# Nanobody designs against a Rhodospirillales cyclic nucleotide-binding domain-containing protein

The starting design was a nanobody that sat against the strands and an adjoining loop of its target, a cyclic nucleotide-binding domain-containing protein from Rhodospirillales. All complexes here were modeled and all outcomes predicted, not measured.

Target sequence: MNNSARRVIFPKGATVFAEGEPGTTAYVVESGRVAVFKTVKGKRVEIGDVTQGGIFGEMALIDDHPRMASAVAEEETACVIIGKERLSEQLDKAPKGVKVIVNALLGNIRAMGAELAEATVILAHDAD

Starting nanobody: QVQLVESGGGSVQAGGSLRLSCAASGYTLSFNTMAWFRQAPGKGDERVAVIFPIFEVTNYADSVKGRFTISQDNAKNTVYLQMNSLKPEDTALYYCASQRPGYFNSKPRNWGQGTQVTVSS

Backbone model:
Amino acid sequence: MNNSARRVIFPKGATVFAEGEPGTTAYVVESGRVAVFKTVKGKRVEIGDVTQGGIFGEMALIDDHPRMASAVAEEETACVIIGKERLSEQLDKAPKGVKVIVNALLGNIRAMGAELAEATVILAHDAD
Amino acid sequence: QVQLVESGGGSVQAGGSLRLSCAASGYTLSFNTMAWFRQAPGKGDERVAVIFPIFEVTNYADSVKGRFTISQDNAKNTVYLQMNSLKPEDTALYYCASQRPGYFNSKPRNWGQGTQVTVSS
Repeated sequence: MNNSARRVIFPKGATVFAEGEPGTTAYVVESGRVAVFKTVKGKRVEIGDVTQGGIFGEMALIDDHPRMASAVAEEETACVIIGKERLSEQLDKAPKGVKVIVNALLGNIRAMGAELAEATVILAHDAD
Repeated sequence: QVQLVESGGGSVQAGGSLRLSCAASGYTLSFNTMAWFRQAPGKGDERVAVIFPIFEVTNYADSVKGRFTISQDNAKNTVYLQMNSLKPEDTALYYCASQRPGYFNSKPRNWGQGTQVTVSS
């Protein structure tokens, strides 16, 4: 009965968050679709397409680094909100070895995401 | 090794009901987003239902909303699809799949061989 998760609706075209912002929330898509992308030399490089059941925006809450990418609702999108405080409490209960490994994996993902986005722009440029 | 085995398919008259089961082995269902997909003859795959219980997320394709119900029994490591008010256009091979909980999650990761559902007029 009191188990309702907090929800938010983003209209089509709404920016959920922008690359480089501090992050205080993460989301699970309940319906709709979110594009996740980086901008490299003015070009949008899509790195994610998140539909119902998918999580996005979690990395900034876990490693306390800025948003690695922008997120935009590509259609009307309903999300379940994951707050930073609630996630931090769950991580604090995990064994410290798990927390170290999770942070290492996030660092790897951020580095690979940046490299892939740059490579994508280079390859598109070479094809011209 | 993840294995997903569907059962419960068959032939039914329009307006009837079927309950599909998907038994999983090689992992625990509670760590995965699970979905039912269907492939009708000559058509691509359609994701008809999604469940992610930890975050209280369920979702259905518009074509089945109100008629189909996805559920999960963690003790039996099994996902179900209750299909009511069946129509001939629901005729398809139905399979369950695990999905990534993150990016590009519309495509299945691990899937079963499927179970045939045939709905006659």

Numbering is sequential along each chain and follows no antibody scheme. The binder's CDR2 covered a hydrophobic patch of target V28, I55, V80 and I82. Its CDR3 ran along target I47 to T51, while CDR1 touched target G53.

1. The swaps were F104Y and S106W. F104 had lain along target I47, G48 and D49, and S106 had grazed target T51. Relative to the start, the pair greatly weakened the predicted association. No reliable pose emerged to show why, and the starting design was kept.

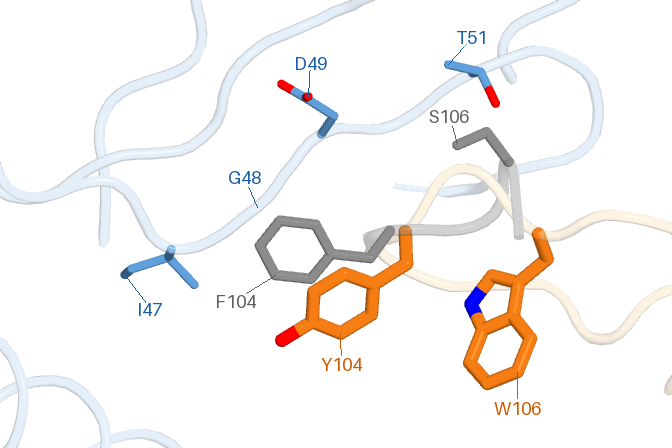
F104Y and S106W by target I47, G48, D49 and T51, with old side chains gray, new ones orange and target residues blue. Each close-up shows one of several predicted models, with close polar atoms joined by dashes; the text goes by what most predictions agree on, which may be fewer bonds.

2. This design combined F52N, Q99R and Y103W. F52 had touched target I55, Q99 had brushed target Q52, and Y103 had rested on target V36, G48, V50 and F56. Afterward, the modeled binder held on more loosely than the start, which stayed in place. The pose shifted, all three new residues formed hydrogen bonds, and W103 reached target M59, M68 and I109. These contacts did not explain the loss.

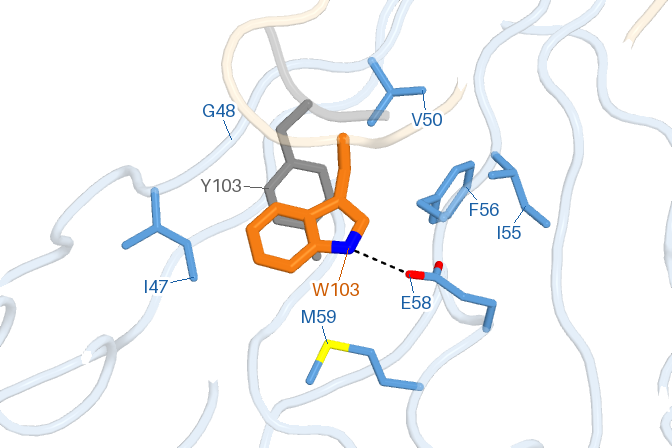
Y103W among target I47, V50, F56, E58 and M59.

3. The swaps were T33V, F52N and N59Y. T33 and N59 had hydrogen-bonded to the backbones of target G53 and E30, respectively, and F52 had touched target I55. The prediction was a gain in affinity, and all three were carried forward. V33 stayed against target G53, N52 bonded to that glycine's backbone, and Y59 lay on target S31 and Q52. Asparagine may have taken over threonine's polar role while tyrosine added surface.

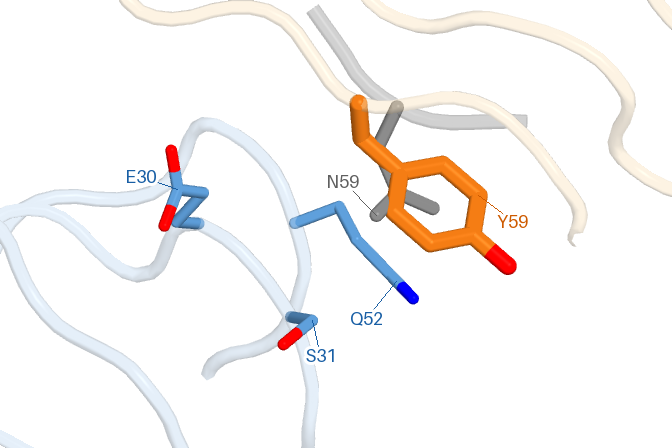
N59Y beside target E30, S31 and Q52.

4. V33Y replaced the valine against target G53, and S106R replaced a serine that by then bonded to target D49 and touched T51. With these swaps, the binder was expected to bind far less tightly than design 3, and both were dropped. Its placement was uncertain, but bulky side chains may not have fitted so near the target's backbone.

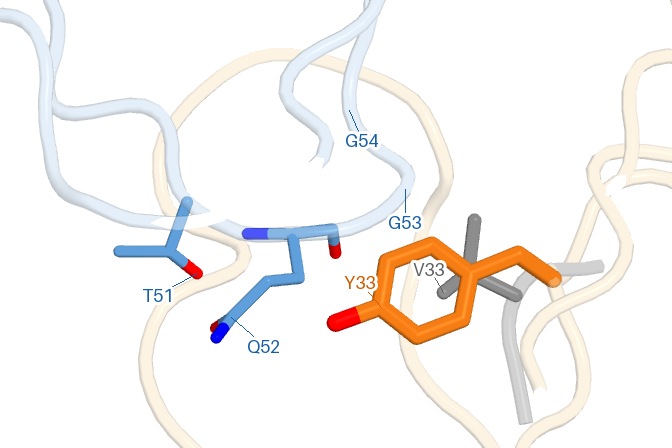
V33Y beside target T51 to G54.

5. Next came Y103W and N105S. Y103 had contacted target V36, I47, G48 and F56, and N105 had bonded to the backbone of target T51 and Q52. Relative to design 3, the pair strengthened the predicted association and was kept. W103 extended to target M59, M68 and I109 and hydrogen-bonded to E58. S105 gave up the asparagine's bonds, but binder S106 gained contacts with target D49 and V50. The larger indole, with its NH donor, plausibly suited a hydrophobic pocket bordered by an acid, though design 2 showed that it did not guarantee a gain.

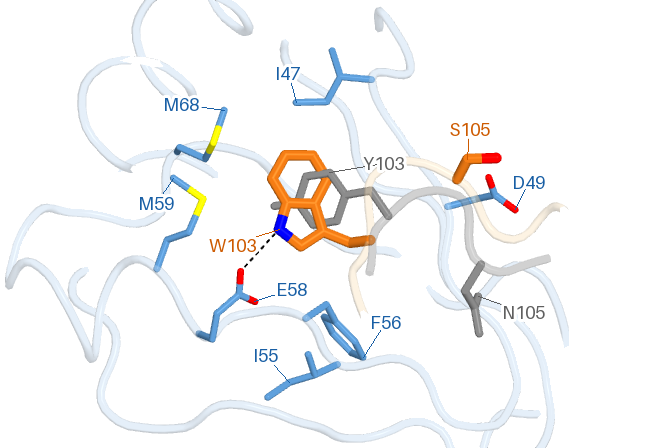
Y103W and N105S with target D49, F56, E58, M59 and M68.

6. This design paired V33Y, facing target G53, with W103H, in the pocket around target F56 and M59. After the swaps, the modeled binder held on much more loosely than design 5, and neither was retained. There was no dependable pose. Histidine may have underfilled the pocket, or tyrosine crowded the target's backbone.

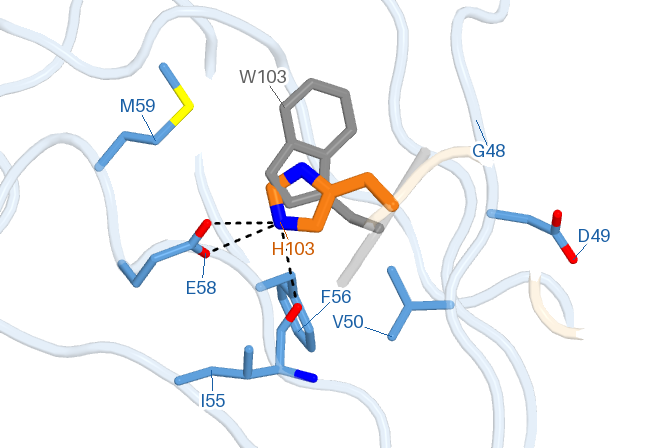
W103H among target D49, I55, F56, E58 and M59.

7. The swaps were V33G and S106Y. V33 had covered target G53, and S106 had bonded to target D49 through both backbone and side chain. The forecast was a large loss in affinity, leaving design 5 as the best design so far. The binder could not be placed reliably, so lost packing or disrupted serine bonds were only possible causes.

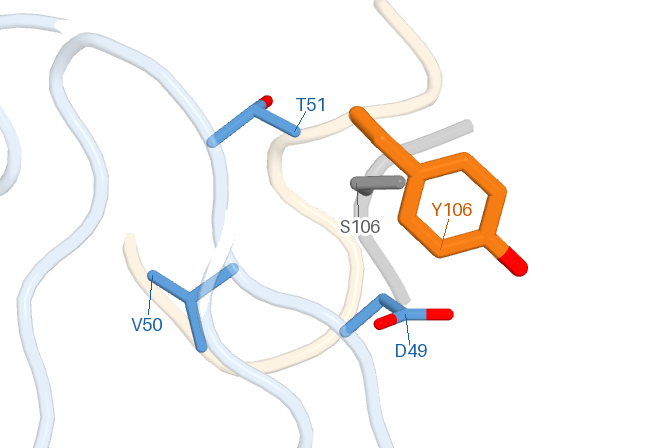
S106Y beside target D49, V50 and T51.

8. V50E, Y59R and G102R came together. Binder V50 had touched target Q52, Y59 had spanned target E30, S31 and Q52, and G102 had skimmed target D49, V50, G54 and I55. With these swaps, the binder was expected to bind far less tightly, and design 5 stood. No trustworthy pose resulted, perhaps because long, charged side chains are costly to bury.

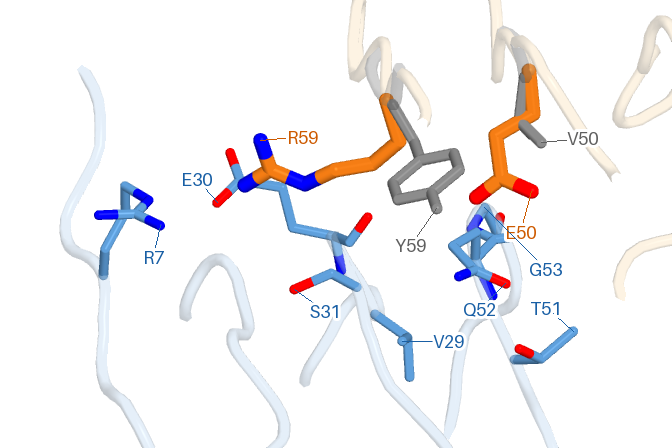
Y59R and V50E, laid onto the earlier design's pose, near target E30, S31 and Q52.

9. The swaps were Q99R and P108Y. Q99 had bonded to the backbone of target Q52, while P108 had made no lasting contact. Relative to design 5, they strengthened the predicted association and were carried forward. R99 bonded to the backbones of both target T51 and Q52, and Y108 just brushed the latter. Arginine's reach and multiple donors may have suited this loop's carbonyls, although its effect was not isolated.

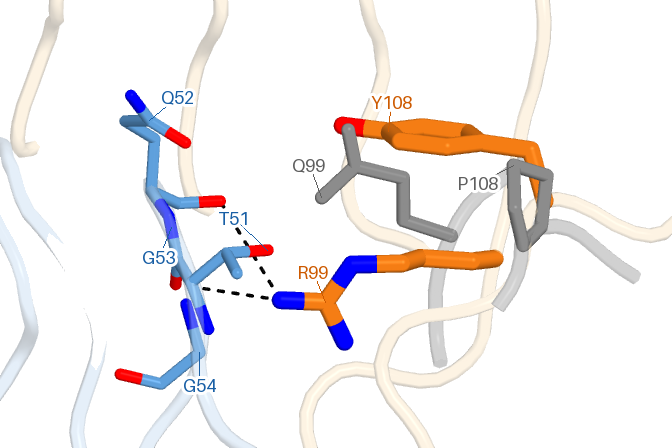
Q99R and P108Y near target T51 to G54.

10. P53V and I54A altered CDR2, where P53 had made no consistent contact and I54 had only grazed target I55. Afterward, the modeled binder held on more tightly than design 9 and became the best design so far. V53 still lacked a steady contact, A54 skimmed target R86, and binder P101 settled against target I55. These small changes did not clearly explain the gain, though the loop may have sat more comfortably.

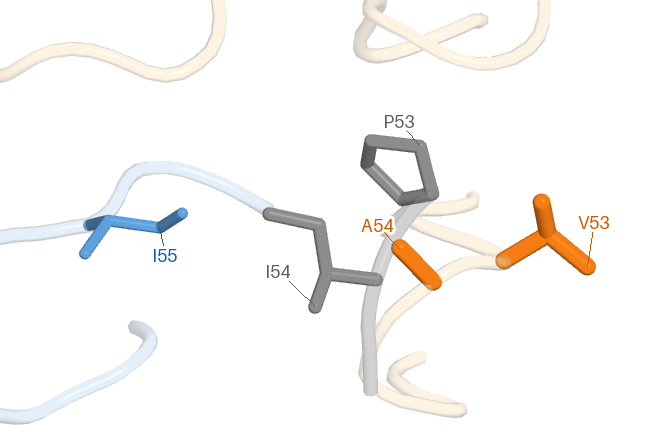
I54A and P53V near target I55.

11. This design combined V33G and P101L. V33 had covered target G53, and P101 had pressed against target I55 and bonded to its backbone. The prediction was a large loss in affinity, so both were discarded. G33 lost steady contact, L101 kept only the backbone bond, and binder R99 and W103 each lost a hydrogen bond. The fit along target T51 to I55 probably loosened.

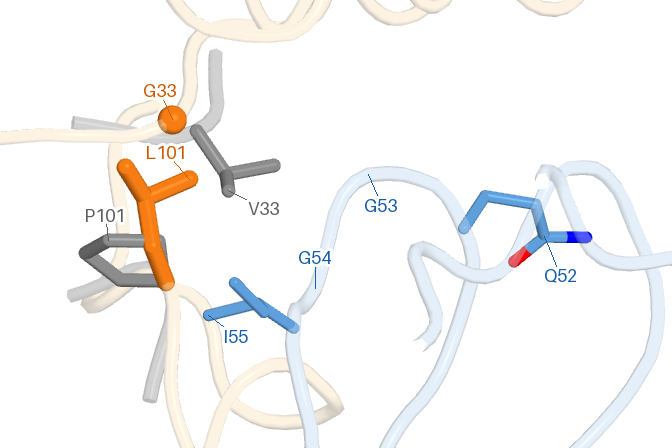
P101L and V33G by target Q52 to I55.

12. R99L replaced the arginine bonded to target T51 and Q52, and W103V replaced the tryptophan in the pocket. With these swaps, the binder was expected to bind far less tightly than design 10, which was kept. L99 made no hydrogen bonds, and V103 fell short of target E58, M59, M68 and I109. Hydrophobicity without reach or side-chain donors was apparently insufficient.

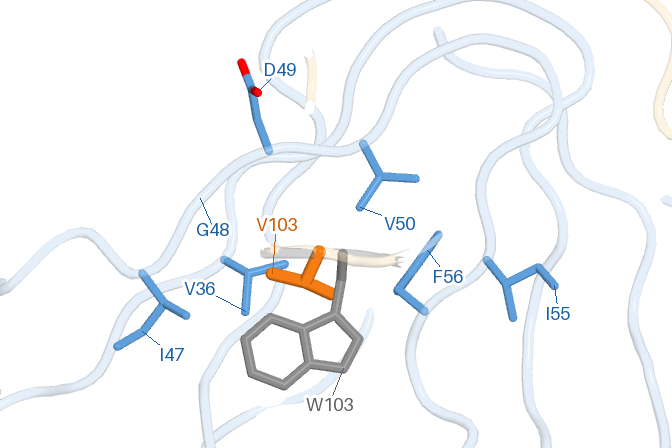
W103V among target V36, I47, G48, V50 and F56.

13. The swaps were R99W and P101D, at residues that had engaged the target's T51–Q52 loop and I55, respectively. Relative to design 10, they greatly weakened the predicted association and were dropped. W99 bonded only to target Q52. D101 still met target I55, but binder W103 and S106 lost backbone bonds, suggesting that the added bulk or charge unsettled CDR3.

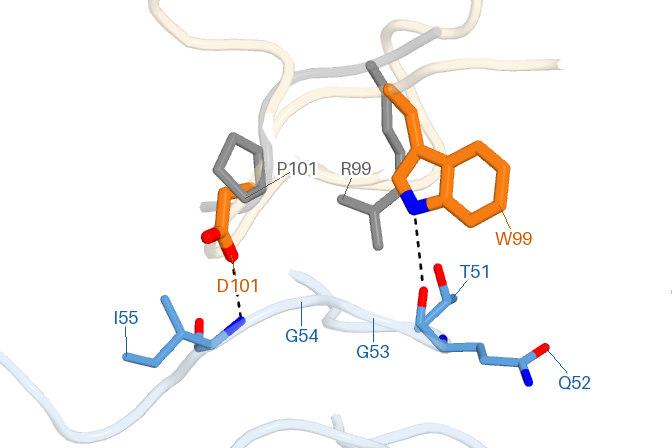
P101D and R99W by target T51 to I55.

14. Next came R99K and W103S. R99 had bonded to target T51 and Q52, and W103 had reached target M59, M68 and I109. Afterward, the modeled binder held on more loosely, and design 10 remained. K99 still bonded to both loop residues, but S103 packed only against target F56. Binder F104 gained contacts with target I47 and I109, which may have partly offset the emptied pocket.

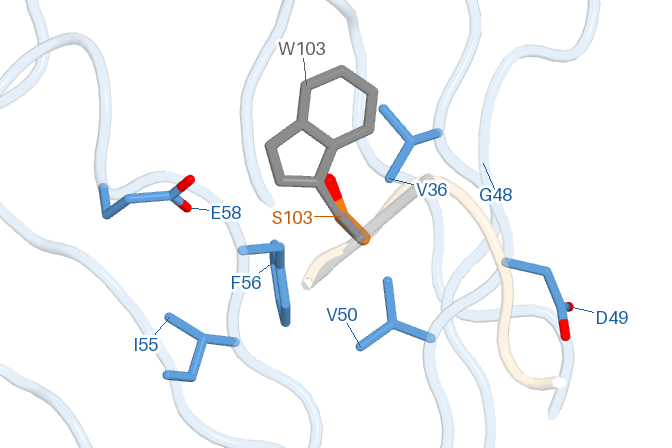
W103S among target V36, D49, F56 and E58.

15. This design paired P101N with S106Y. P101 had held target I55, and S106 had engaged target D49 and T51. The forecast was a large loss in affinity against design 10, and neither swap was kept. N101 hardly reached the target, and Y106 still bonded to target D49, though no longer backbone to backbone. Lost main-chain pairing was a likely cause.

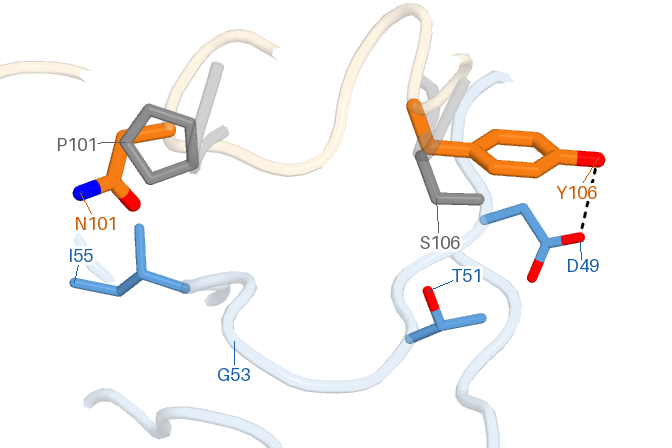
S106Y and P101N with target D49, T51, G53 and I55.

16. V33P and V50F replaced the binder valines resting on target G53 and Q52, respectively. With them, the binder was expected to bind far less tightly, so design 10 stood. Modeling gave no convincing pose. Proline may have distorted the binder's backbone, or phenylalanine may have lacked room.

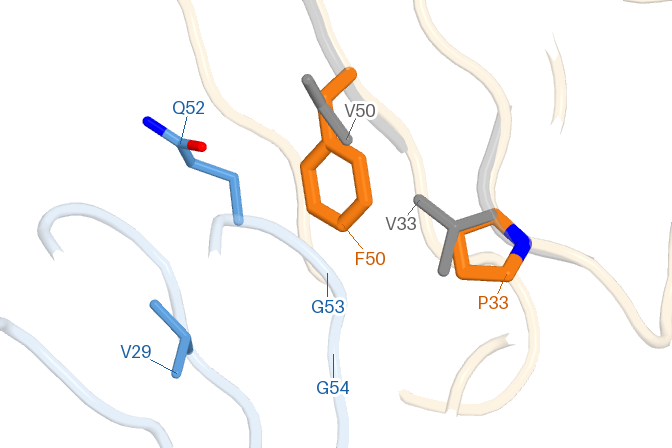
V50F and V33P, laid onto the earlier design's pose, near target V29, Q52, G53 and G54.

17. The swaps were V57Q and S105P. V57 had sat on target V28, E30 and V80, and S105 had grazed target D49. Relative to design 10, they sharply weakened the predicted association and were discarded. Q57 lost target E30, P105 made no steady contact, and binder W103 and S106 lost backbone bonds. Proline may have bent CDR3 away, and polar glutamine may have suited the hydrophobic patch poorly.

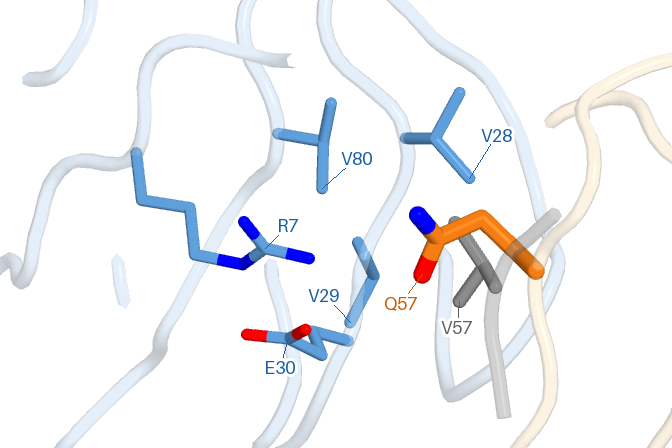
V57Q beside target V28, E30 and V80.

18. F55H, P101L and S106G came together. F55 had covered target V28, I55, I82 and R86, while P101 and S106 had held target I55 and D49, respectively. Afterward, the modeled binder held on much more loosely than design 10. H55 retained only target V28 and I82, L101 lost its packing, and G106 and binder R99 lost their hydrogen bonds. Several of these losses probably added up.

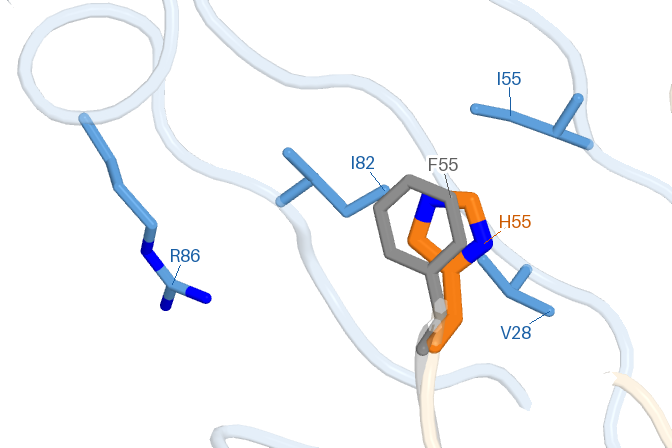
F55H among target V28, I55, I82 and R86.

Design 10 was the best overall, with a confidently modeled interface and far better predicted binding than the start. It carried T33V, F52N, P53V, I54A, N59Y, Q99R, Y103W, N105S and P108Y.

Final nanobody: QVQLVESGGGSVQAGGSLRLSCAASGYTLSFNVMAWFRQAPGKGDERVAVINVAFEVTYYADSVKGRFTISQDNAKNTVYLQMNSLKPEDTALYYCASRRPGWFSSKYRNWGQGTQVTVSS

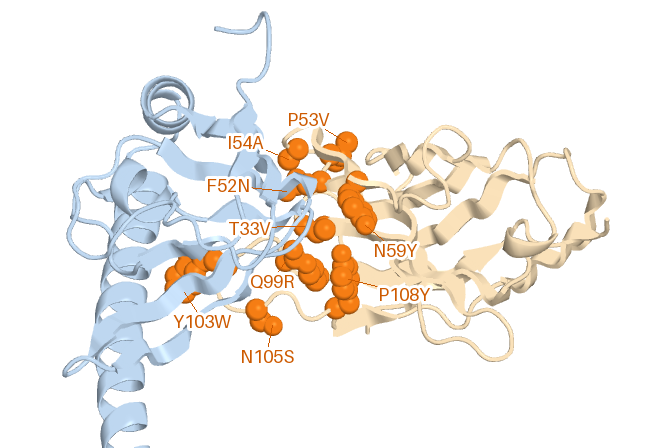
The whole final complex, with the target pale blue, the binder pale orange and side chains that differ from the start as orange spheres.

Because swaps always came in groups, preferences at single positions were inferences, and context mattered: each swap in design 2 later appeared in a predicted improvement. In the binder's CDR3, the predictions favored tryptophan at 103 to fill the pocket and bond to target E58, and a long hydrogen-bond donor such as arginine at 99 for the target's T51–Q52 backbone. They also favored proline at 101 and serine at 106, paired with target I55 and D49.

Elsewhere on the binder, they favored compact valines at 33 and 50 and asparagine at 52 around target Q52 and G53, tyrosine at 59 over target S31, and nonpolar F55 and V57 on the patch around target V28. They disfavored combinations that shrank binder residue 103, replaced P101 or S106, put tyrosine, glycine or proline at 33, placed charge or bulk at 50, or broke CDR3's backbone pairing with the target.